The target was a MarR family DNA-binding transcriptional regulator from Betaproteobacteria.

Target sequence: MQGFFRSYLSVYRPLIQALNQLLQPHELSYSLWQVMLYAQEHAHASLVEISQYYGIEKPGVTRRVQRLEELGYLSCVPGNDRREKSVALTEQGQRVYSECRVKITALEQGVTAGIDVRALEQTAAVFRQLLGNLK

Starting minibinder sequence: SRALRRAAREIRRLMREVRRALRRGRDNDAYDYFEEILYKVRKMRREGGGGEARRVARILLRELLRLVLRHARETNDYAFARFFIERTQKALRE

Structure prediction before any mutation:
């Protein structure tokens, strides 16, 4: 077990760089992609929800949302609570999301090639347990 | 022009944010600020209306390249810095 966190960190940074390189033709970063991903999966994505989901402080979420609005990928929409700003992918944002999703899936398939699916599933389960323990 | 100088000042402010994020190990902030710099430089080229804007953009990109190279040397972390170096070099060729 010694060095488990080091093993995770040794994969994390190269993976994030690969994602950032994959996303850069659309002027995106991994952190901007996270916001788009949340907005794709949730109909009335509020900035508070995004902040809580990813553990990013609200000023950081606001900055990322502003960037995505500037790029034309997000727009403000009515939310469930009028005191909360909510966002959704624009038509252009949905197209960019779909293009990037295909590329991200291909990256995942390439990186995991030759690894037993059972081992991948067990690793994912371990990560879910770790996240629960860090609460 | 005054607008060009204002844009250059904002881009240099973002470079200081990249430097701060890199020094503090805040990788995601560094990626975000870096991409914002590239966006604003490309906007400057597109909207600046001539050779002055392209010259200023090239100067700013060289400053950015120097910043990321310095970080790589100080930390001996060239694998991480390669992304920033190559992207800045590509922007210089555009």
């Amino acid at each position: 077990m010694q060095g488990f966190f080091r093993s995770y960190l040794s994969v994390y940074r190269p993976l994030i760089q690969a994602l950032n390189q994959l996303l850069q033709p659309h002027e995106l970063s991994y952190s901007l992609w996270q916001v788009m991903l949340y907005a794709q999966e949730h109909a009335h994505a509020s900035l508070v929800e995004i902040s809580q989901y990813y553990g990013i402080e609200k000023p950081g979420v606001t900055r990322r949302v502003q960037r995505l609005e500037e790029l034309g990928y997000l727009s403000c929409v009515p939310g469930n609570d009028r005191r909360e700003k909510s966002v959704a992918l624009t038509e252009q944002g949905q197209r960019v999301y779909s293009e990037c999703r295909v590329k991200i899936t291909a990256l995942e398939q390439g990186v995991t090639a030759g690894i037993d699916v059972r081992a991948l599933e067990q690793t994912a389960a371990v990560f879910r347990q770790l996240l629960g323990n860090l609460k | 022009s005054r607008a060009l100088r204002r844009a250059a000042r904002e881009i240099r402010r973002l470079m200081r944010e990249v430097r701060r994020a890199l020094r503090r190990g805040r990788d995601n902030d560094a990626y975000d600020y870096f991409e914002e710099i590239l966006y604003k430089v490309r906007k400057m080229r597109r909207e600046g209306g001539g050779g002055e804007a392209r010259r200023v953009a090239r100067i700013l990109l060289r400053e950015l390249l120097r910043l990321v190279l310095r970080h790589a040397r100080e930390t001996n972390d060239y694998a991480f810095a390669r992304f920033f170096i190559e992207r800045t070099q590509k922007a210089l060729r555009e």

Nothing was measured at the bench; all structures and effects on binding were computed predictions.

The first variant, Y31L/F83H, replaced two aromatic binder residues. Tyr31, on helix 2, lay against target Ile16, Gln17 and Asn20 and hydrogen-bonded to Gln17; Phe83, on helix 4, rested on target Gln17, Asn20 and Gln21. This form was predicted to grip the target far less tightly than the starting design. No reliable bound arrangement emerged. Lost ring packing was a plausible cause, although the mutations were not separated.

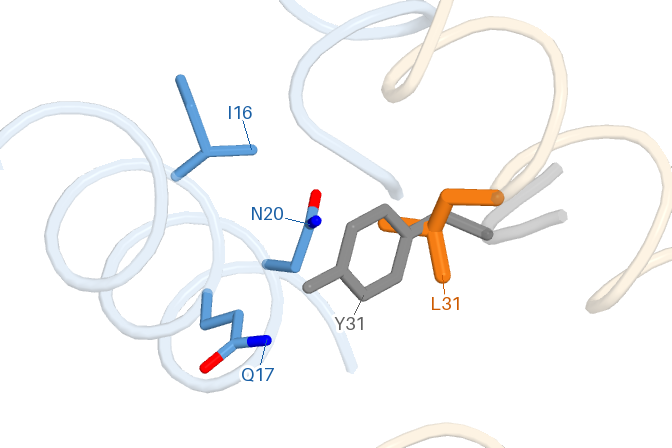
Y31L beside target Ile16, Gln17 and Asn20, with the old side chain gray, the new one orange and target residues blue. These views use one predicted model apiece and draw its polar contacts as dashes; some don't hold up in repeat predictions, and the text doesn't count them.

In D27I/F80L, binder Asp27 had formed a salt bridge with target Arg13, while binder Phe80 had leaned on that arginine and made a backbone hydrogen bond with target Gln17. The computed outcome was a large loss of binding relative to the start. The binder could not be placed with confidence, perhaps because either mutation, or both, loosened the hold on Arg13.

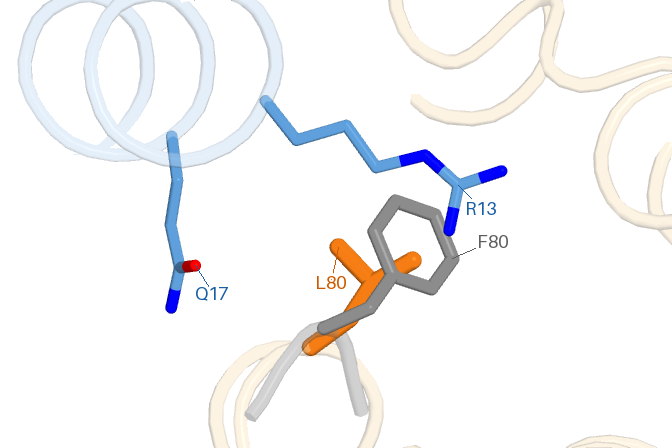
F80L with target Arg13 and Gln17.

D32E lengthened binder Asp32, which hydrogen-bonded to target Ser29 and Ser31 and formed salt bridges with target Arg63 and Arg64. The swap was expected to leave a much weaker binder than the start. Its position on the target was uncertain. Since the charge was preserved, this polar site probably required the exact reach of aspartate.

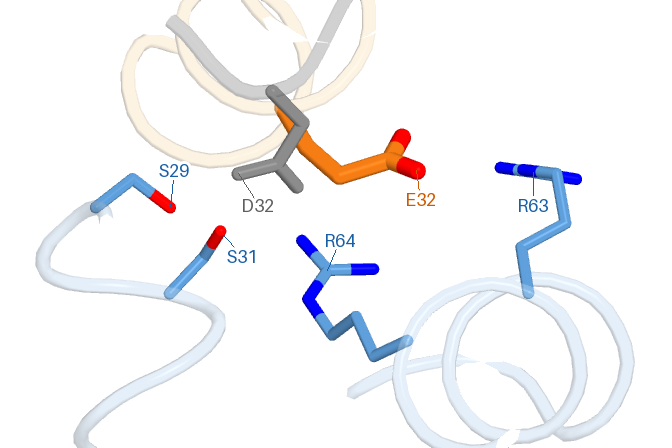
D32E with target Ser29, Ser31, Arg63 and Arg64.

A79L enlarged binder Ala79, a helix 4 residue that only grazed target Gln17. The A79L form was modelled as holding the target less tightly, so the starting design remained the running best. No dependable complex was obtained; a bulky nonpolar group may have been awkward at this polar edge.

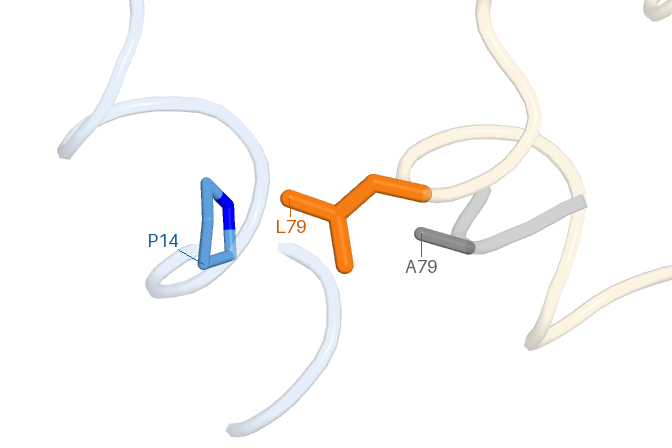
A79L with target Pro14.

Y39W altered binder Tyr39, on helix 2, which lay against target Glu27, Arg67 and Leu71. The predicted result was a gain in binding, and this variant became the running best. Trp39 kept those neighbours and added target Glu70, suggesting that the larger ring covered the leucine and the charged residues' hydrocarbon stems more fully. Elsewhere, binder Arg42 paired with target Glu27, binder Glu35 came near that same acid, and binder Tyr31 lost its hydrogen bond to target Gln17.

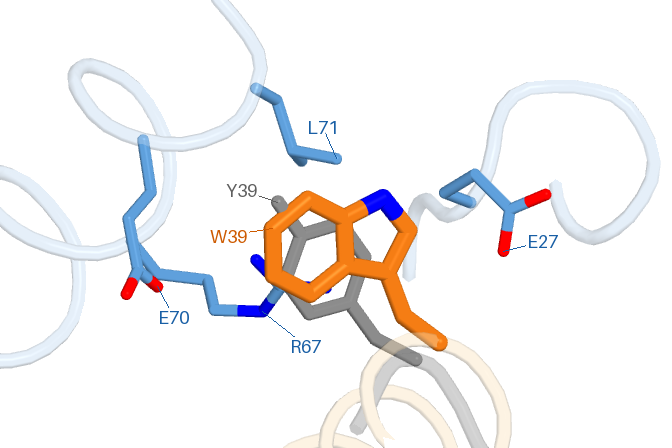
Y39W with target Glu27, Arg67, Glu70 and Leu71.

On the Y39W background, E36L replaced binder Glu36, which rested on target Arg67 close to the like charge of target Glu70. The substitution was computed to weaken binding. Leu36 still met Arg67, but binder Trp39 lost contact with target Leu71, and binder Lys40 lost its salt bridge to Glu70. The acid's attraction to Arg67 may have outweighed its repulsion from Glu70.

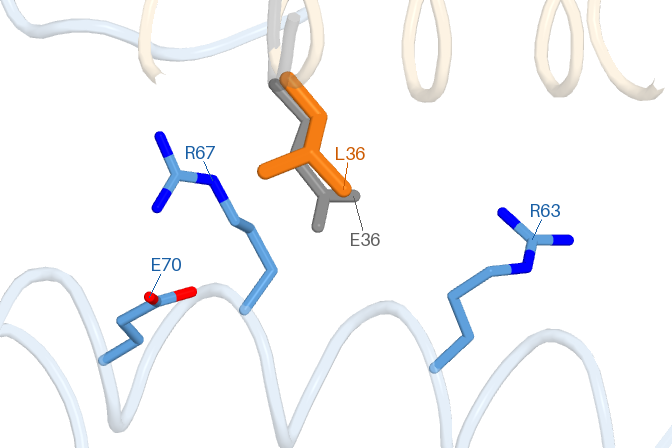
E36L with target Arg63, Arg67 and Glu70.

W39Q exchanged the binder tryptophan spanning target Glu27, Arg67, Glu70 and Leu71 for glutamine. This form had a far looser predicted grip than the running best. It adopted no trustworthy binding position, consistent with this patch needing a broad ring that a flexible amide could not replace.

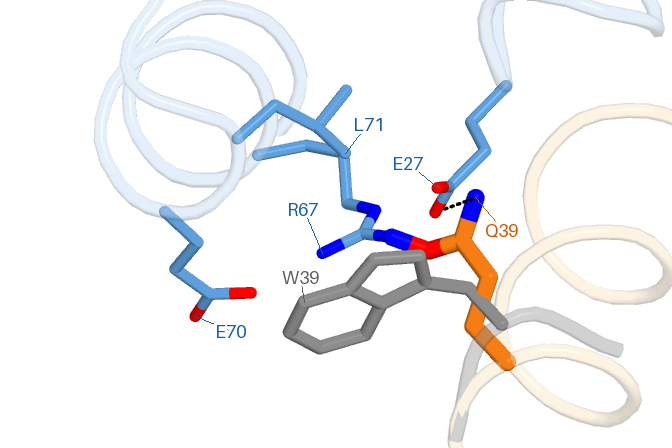
W39Q with target Glu27, Arg67, Glu70 and Leu71.

E36Q converted binder Glu36, still beside target Arg67 and Glu70, to its amide. The modelled outcome was a loss of binding. Gln36 stayed against Arg67 and binder Tyr31 regained its hydrogen bond to target Gln17, but binder Arg42 parted from target Glu27. As leucine and the similarly sized glutamine both fell short, the negative charge itself appeared useful.

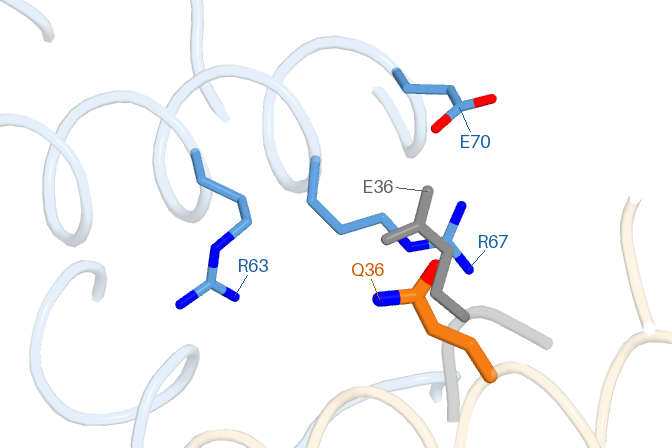
E36Q with target Arg63, Arg67 and Glu70.

R87Q shortened binder Arg87, on helix 4, which lay along target Gln24 and hydrogen-bonded to it. The exchange was predicted to give a weaker binder than the running best. Gln87 scarcely reached Gln24; binder Glu35 settled against target Glu27, which lost its salt bridge to binder Arg42. Giving up a hydrogen bond at position 87 without a replacement probably contributed.

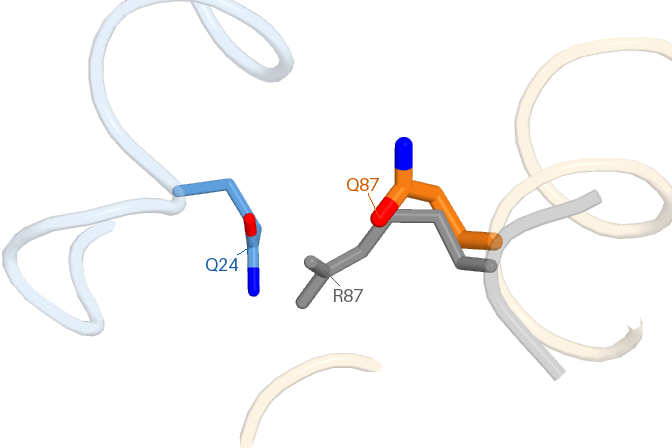
R87Q with target Gln24.

K40R/R87N changed binder Lys40, salt-bridged to target Glu70, together with binder Arg87, the partner of target Gln24. This form was computed to grip more tightly and became the running best, with Y39W retained. Arg40 kept the salt bridge, and Asn87 hydrogen-bonded to target Gln21. Binder Glu35 shifted from target Glu27 onto Gln24, while binder Arg42 lost its pairing with Glu27. The new hydrogen bond and eased repulsion may have helped, but neither mutation could be credited alone.

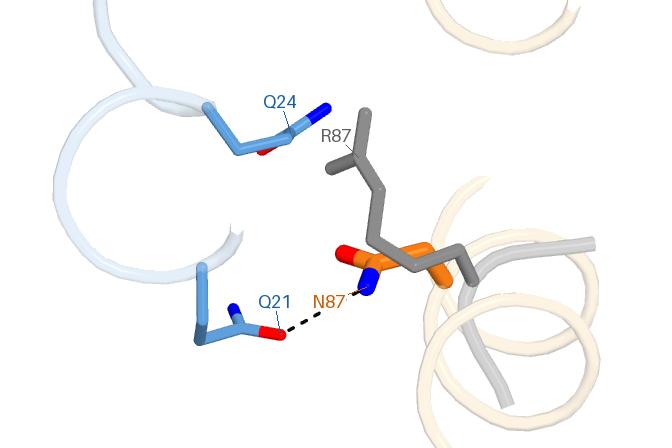
R87N with target Gln21 and Gln24.

A79D placed an acid at binder Ala79, which now made a backbone hydrogen bond with target Gln17. The outcome was no real change in predicted binding, and the mutation was not kept. Asp79 only brushed Gln17. This edge seemed to accept a small polar group more readily than leucine, though the backgrounds differed.

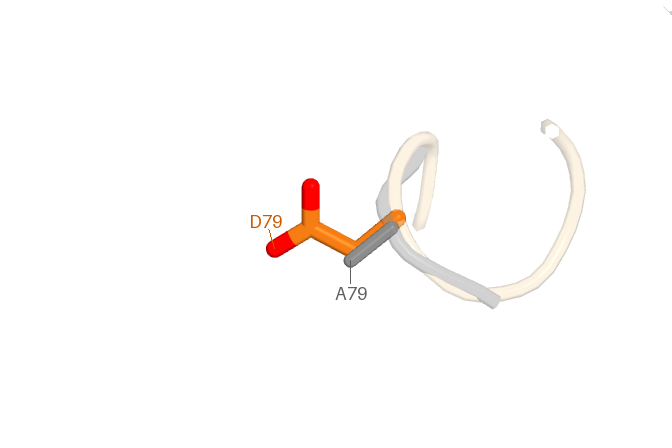
A79D, with no target residue near enough to be drawn.

D32Q replaced binder Asp32, then hydrogen-bonded to target Ser29 and Ser31 and paired with target Arg64. Swapping in glutamine was expected to make the binder far weaker than the running best. No convincing complex formed in the prediction. Like glutamate, glutamine was probably too long for the site, and it also lacked the charge to complement the target arginines.

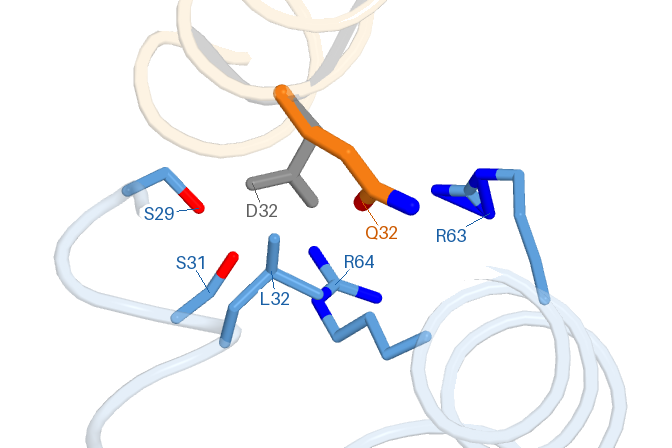
D32Q laid onto the earlier design's pose, with target Ser29, Ser31, Leu32, Arg63 and Arg64.

In Y33S/F83Y, binder Tyr33 had rested on target Arg63 and hydrogen-bonded to it, and binder Phe83 had covered target Gln17, Asn20 and Gln21. This form was modelled as gripping less tightly than the running best. Tyr83 kept the same neighbours, whereas Ser33 retained the hydrogen bond without the packing. Target Arg63 traded its salt bridge with binder Asp29 for binder Glu17 and Glu36. Removal of the ring at position 33 may have been responsible, but F83Y could not be excluded.

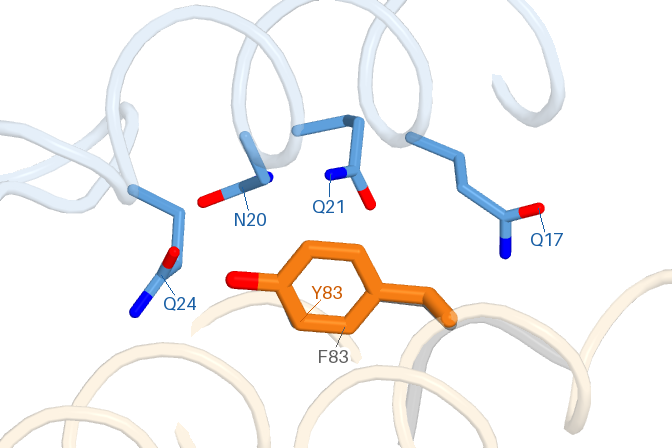
F83Y with target Gln17, Asn20, Gln21 and Gln24.

E35V substituted binder Glu35, which touched and hydrogen-bonded to target Gln24. The computed result was a gain in binding, and E35V joined Y39W/K40R/R87N in the running best. Val35 nestled against Glu27 and Leu28 in a target loop. A compact nonpolar side chain likely suited the leucine while bringing no negative charge near Glu27.

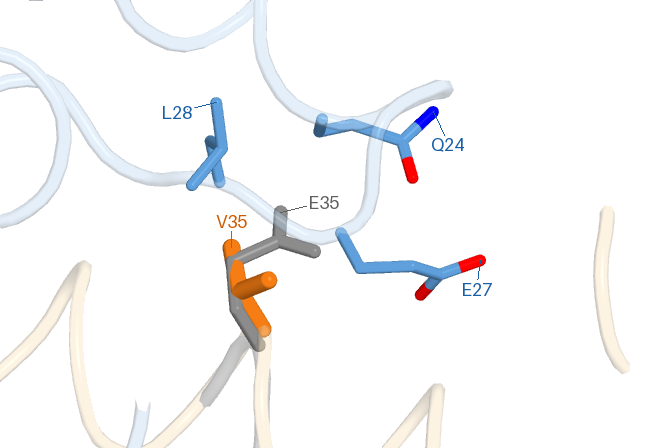
E35V with target Gln24, Glu27 and Leu28.

I85R introduced a charge at binder Ile85, a helix 4 residue without lasting target contact. The swap was predicted to leave an about equally good binder and was not carried forward. Arg85 likewise found no consistent partner, presumably because the position lay outside the interface.

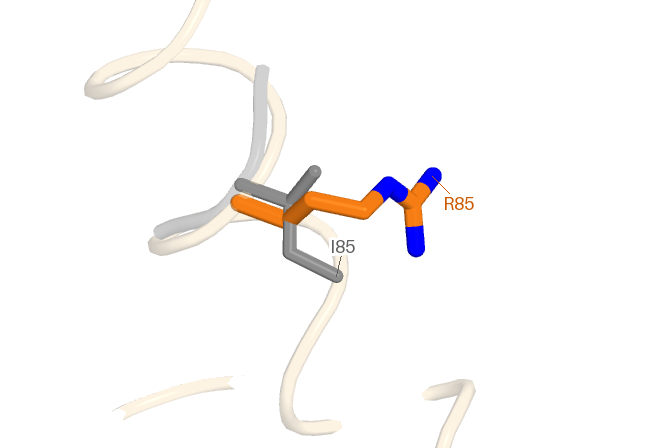
I85R, with no target residue close enough to be shown.

Y31R replaced binder Tyr31, which by now rested on target Asn20. The Y31R form was expected to hold the target less tightly than the running best. Arg31 still met Asn20, but target Arg13 lost both its salt bridge with binder Asp27 and its packing with binder Phe80. The added positive charge, or the missing ring, may have unsettled Arg13.

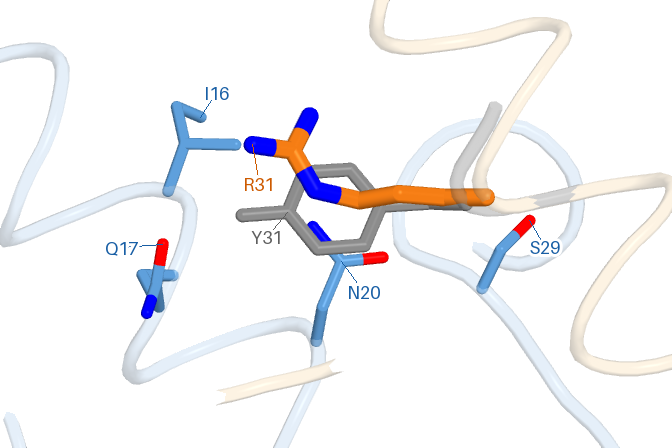
Y31R with target Ile16, Gln17, Asn20 and Ser29.

N87D turned binder Asn87, now hydrogen-bonded to target Gln21 and Gln24, into an acid of similar size. The predicted outcome was a large loss of binding. Asp87 made only glancing contact with Gln24. Binder Tyr31 reached target Ser29, but binder Val35 left target Leu28, and binder Ala79 and Phe80 lost their backbone hydrogen bonds with target Gln17. A carboxylate cannot donate hydrogen bonds as an amide does, which may have let helix 4 slip.

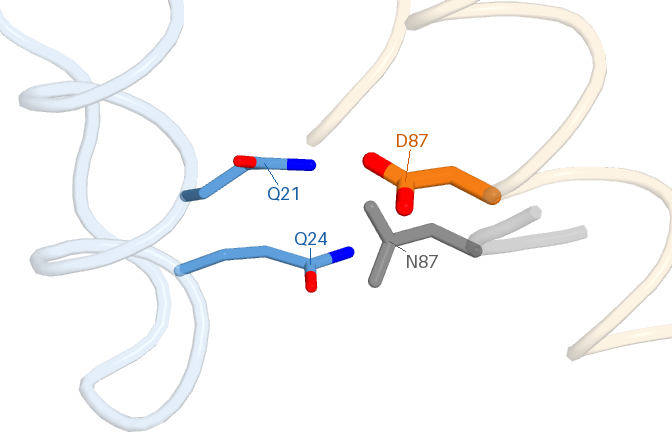
N87D with target Gln21 and Gln24.

The best design overall carried E35V/Y39W/K40R/R87N. It had a confidently modelled interface and was predicted to bind far better than the start.

Final sequence: SRALRRAAREIRRLMREVRRALRRGRDNDAYDYFVEILWRVRKMRREGGGGEARRVARILLRELLRLVLRHARETNDYAFARFFIENTQKALRE

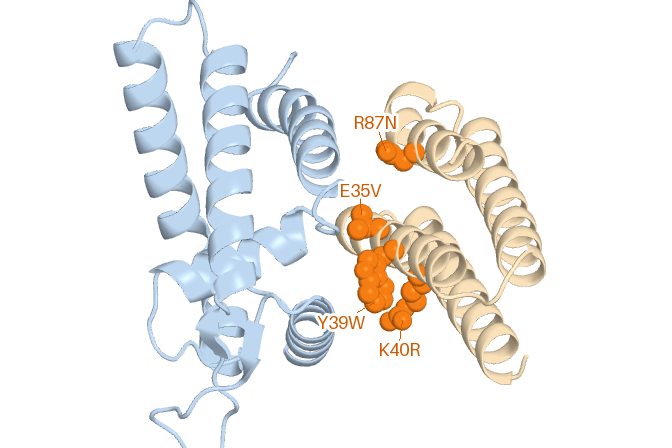
The final complex, with the target pale blue, the binder pale orange and side chains that differ from the start as orange spheres.

The predictions favored a binder whose helix 2 offered acids to the target's arginines: Asp27 for target Arg13, Asp29 and Asp32 for target Arg63 and Arg64, and Glu36 beside target Arg67. Asp32, which also engaged target Ser29 and Ser31, tolerated neither longer replacement. On the same helix, they favored a large aromatic at position 39, best of all tryptophan, and a small hydrophobe at 35 against target Glu27 and Leu28. The best design also kept tyrosines at 31 and 33 and a positive residue at 40 facing target Glu70.

On binder helix 4, the favored arrangement had phenylalanines at 80 and 83, although these were only varied in paired mutations, and a hydrogen-bond donor at 87 that fitted target Gln21 and Gln24, as asparagine did alongside K40R. The predictions argued against removing interface rings, neutralizing binder Glu36, or giving the binder leucine at 79, arginine at 31, or glutamine or aspartate at 87.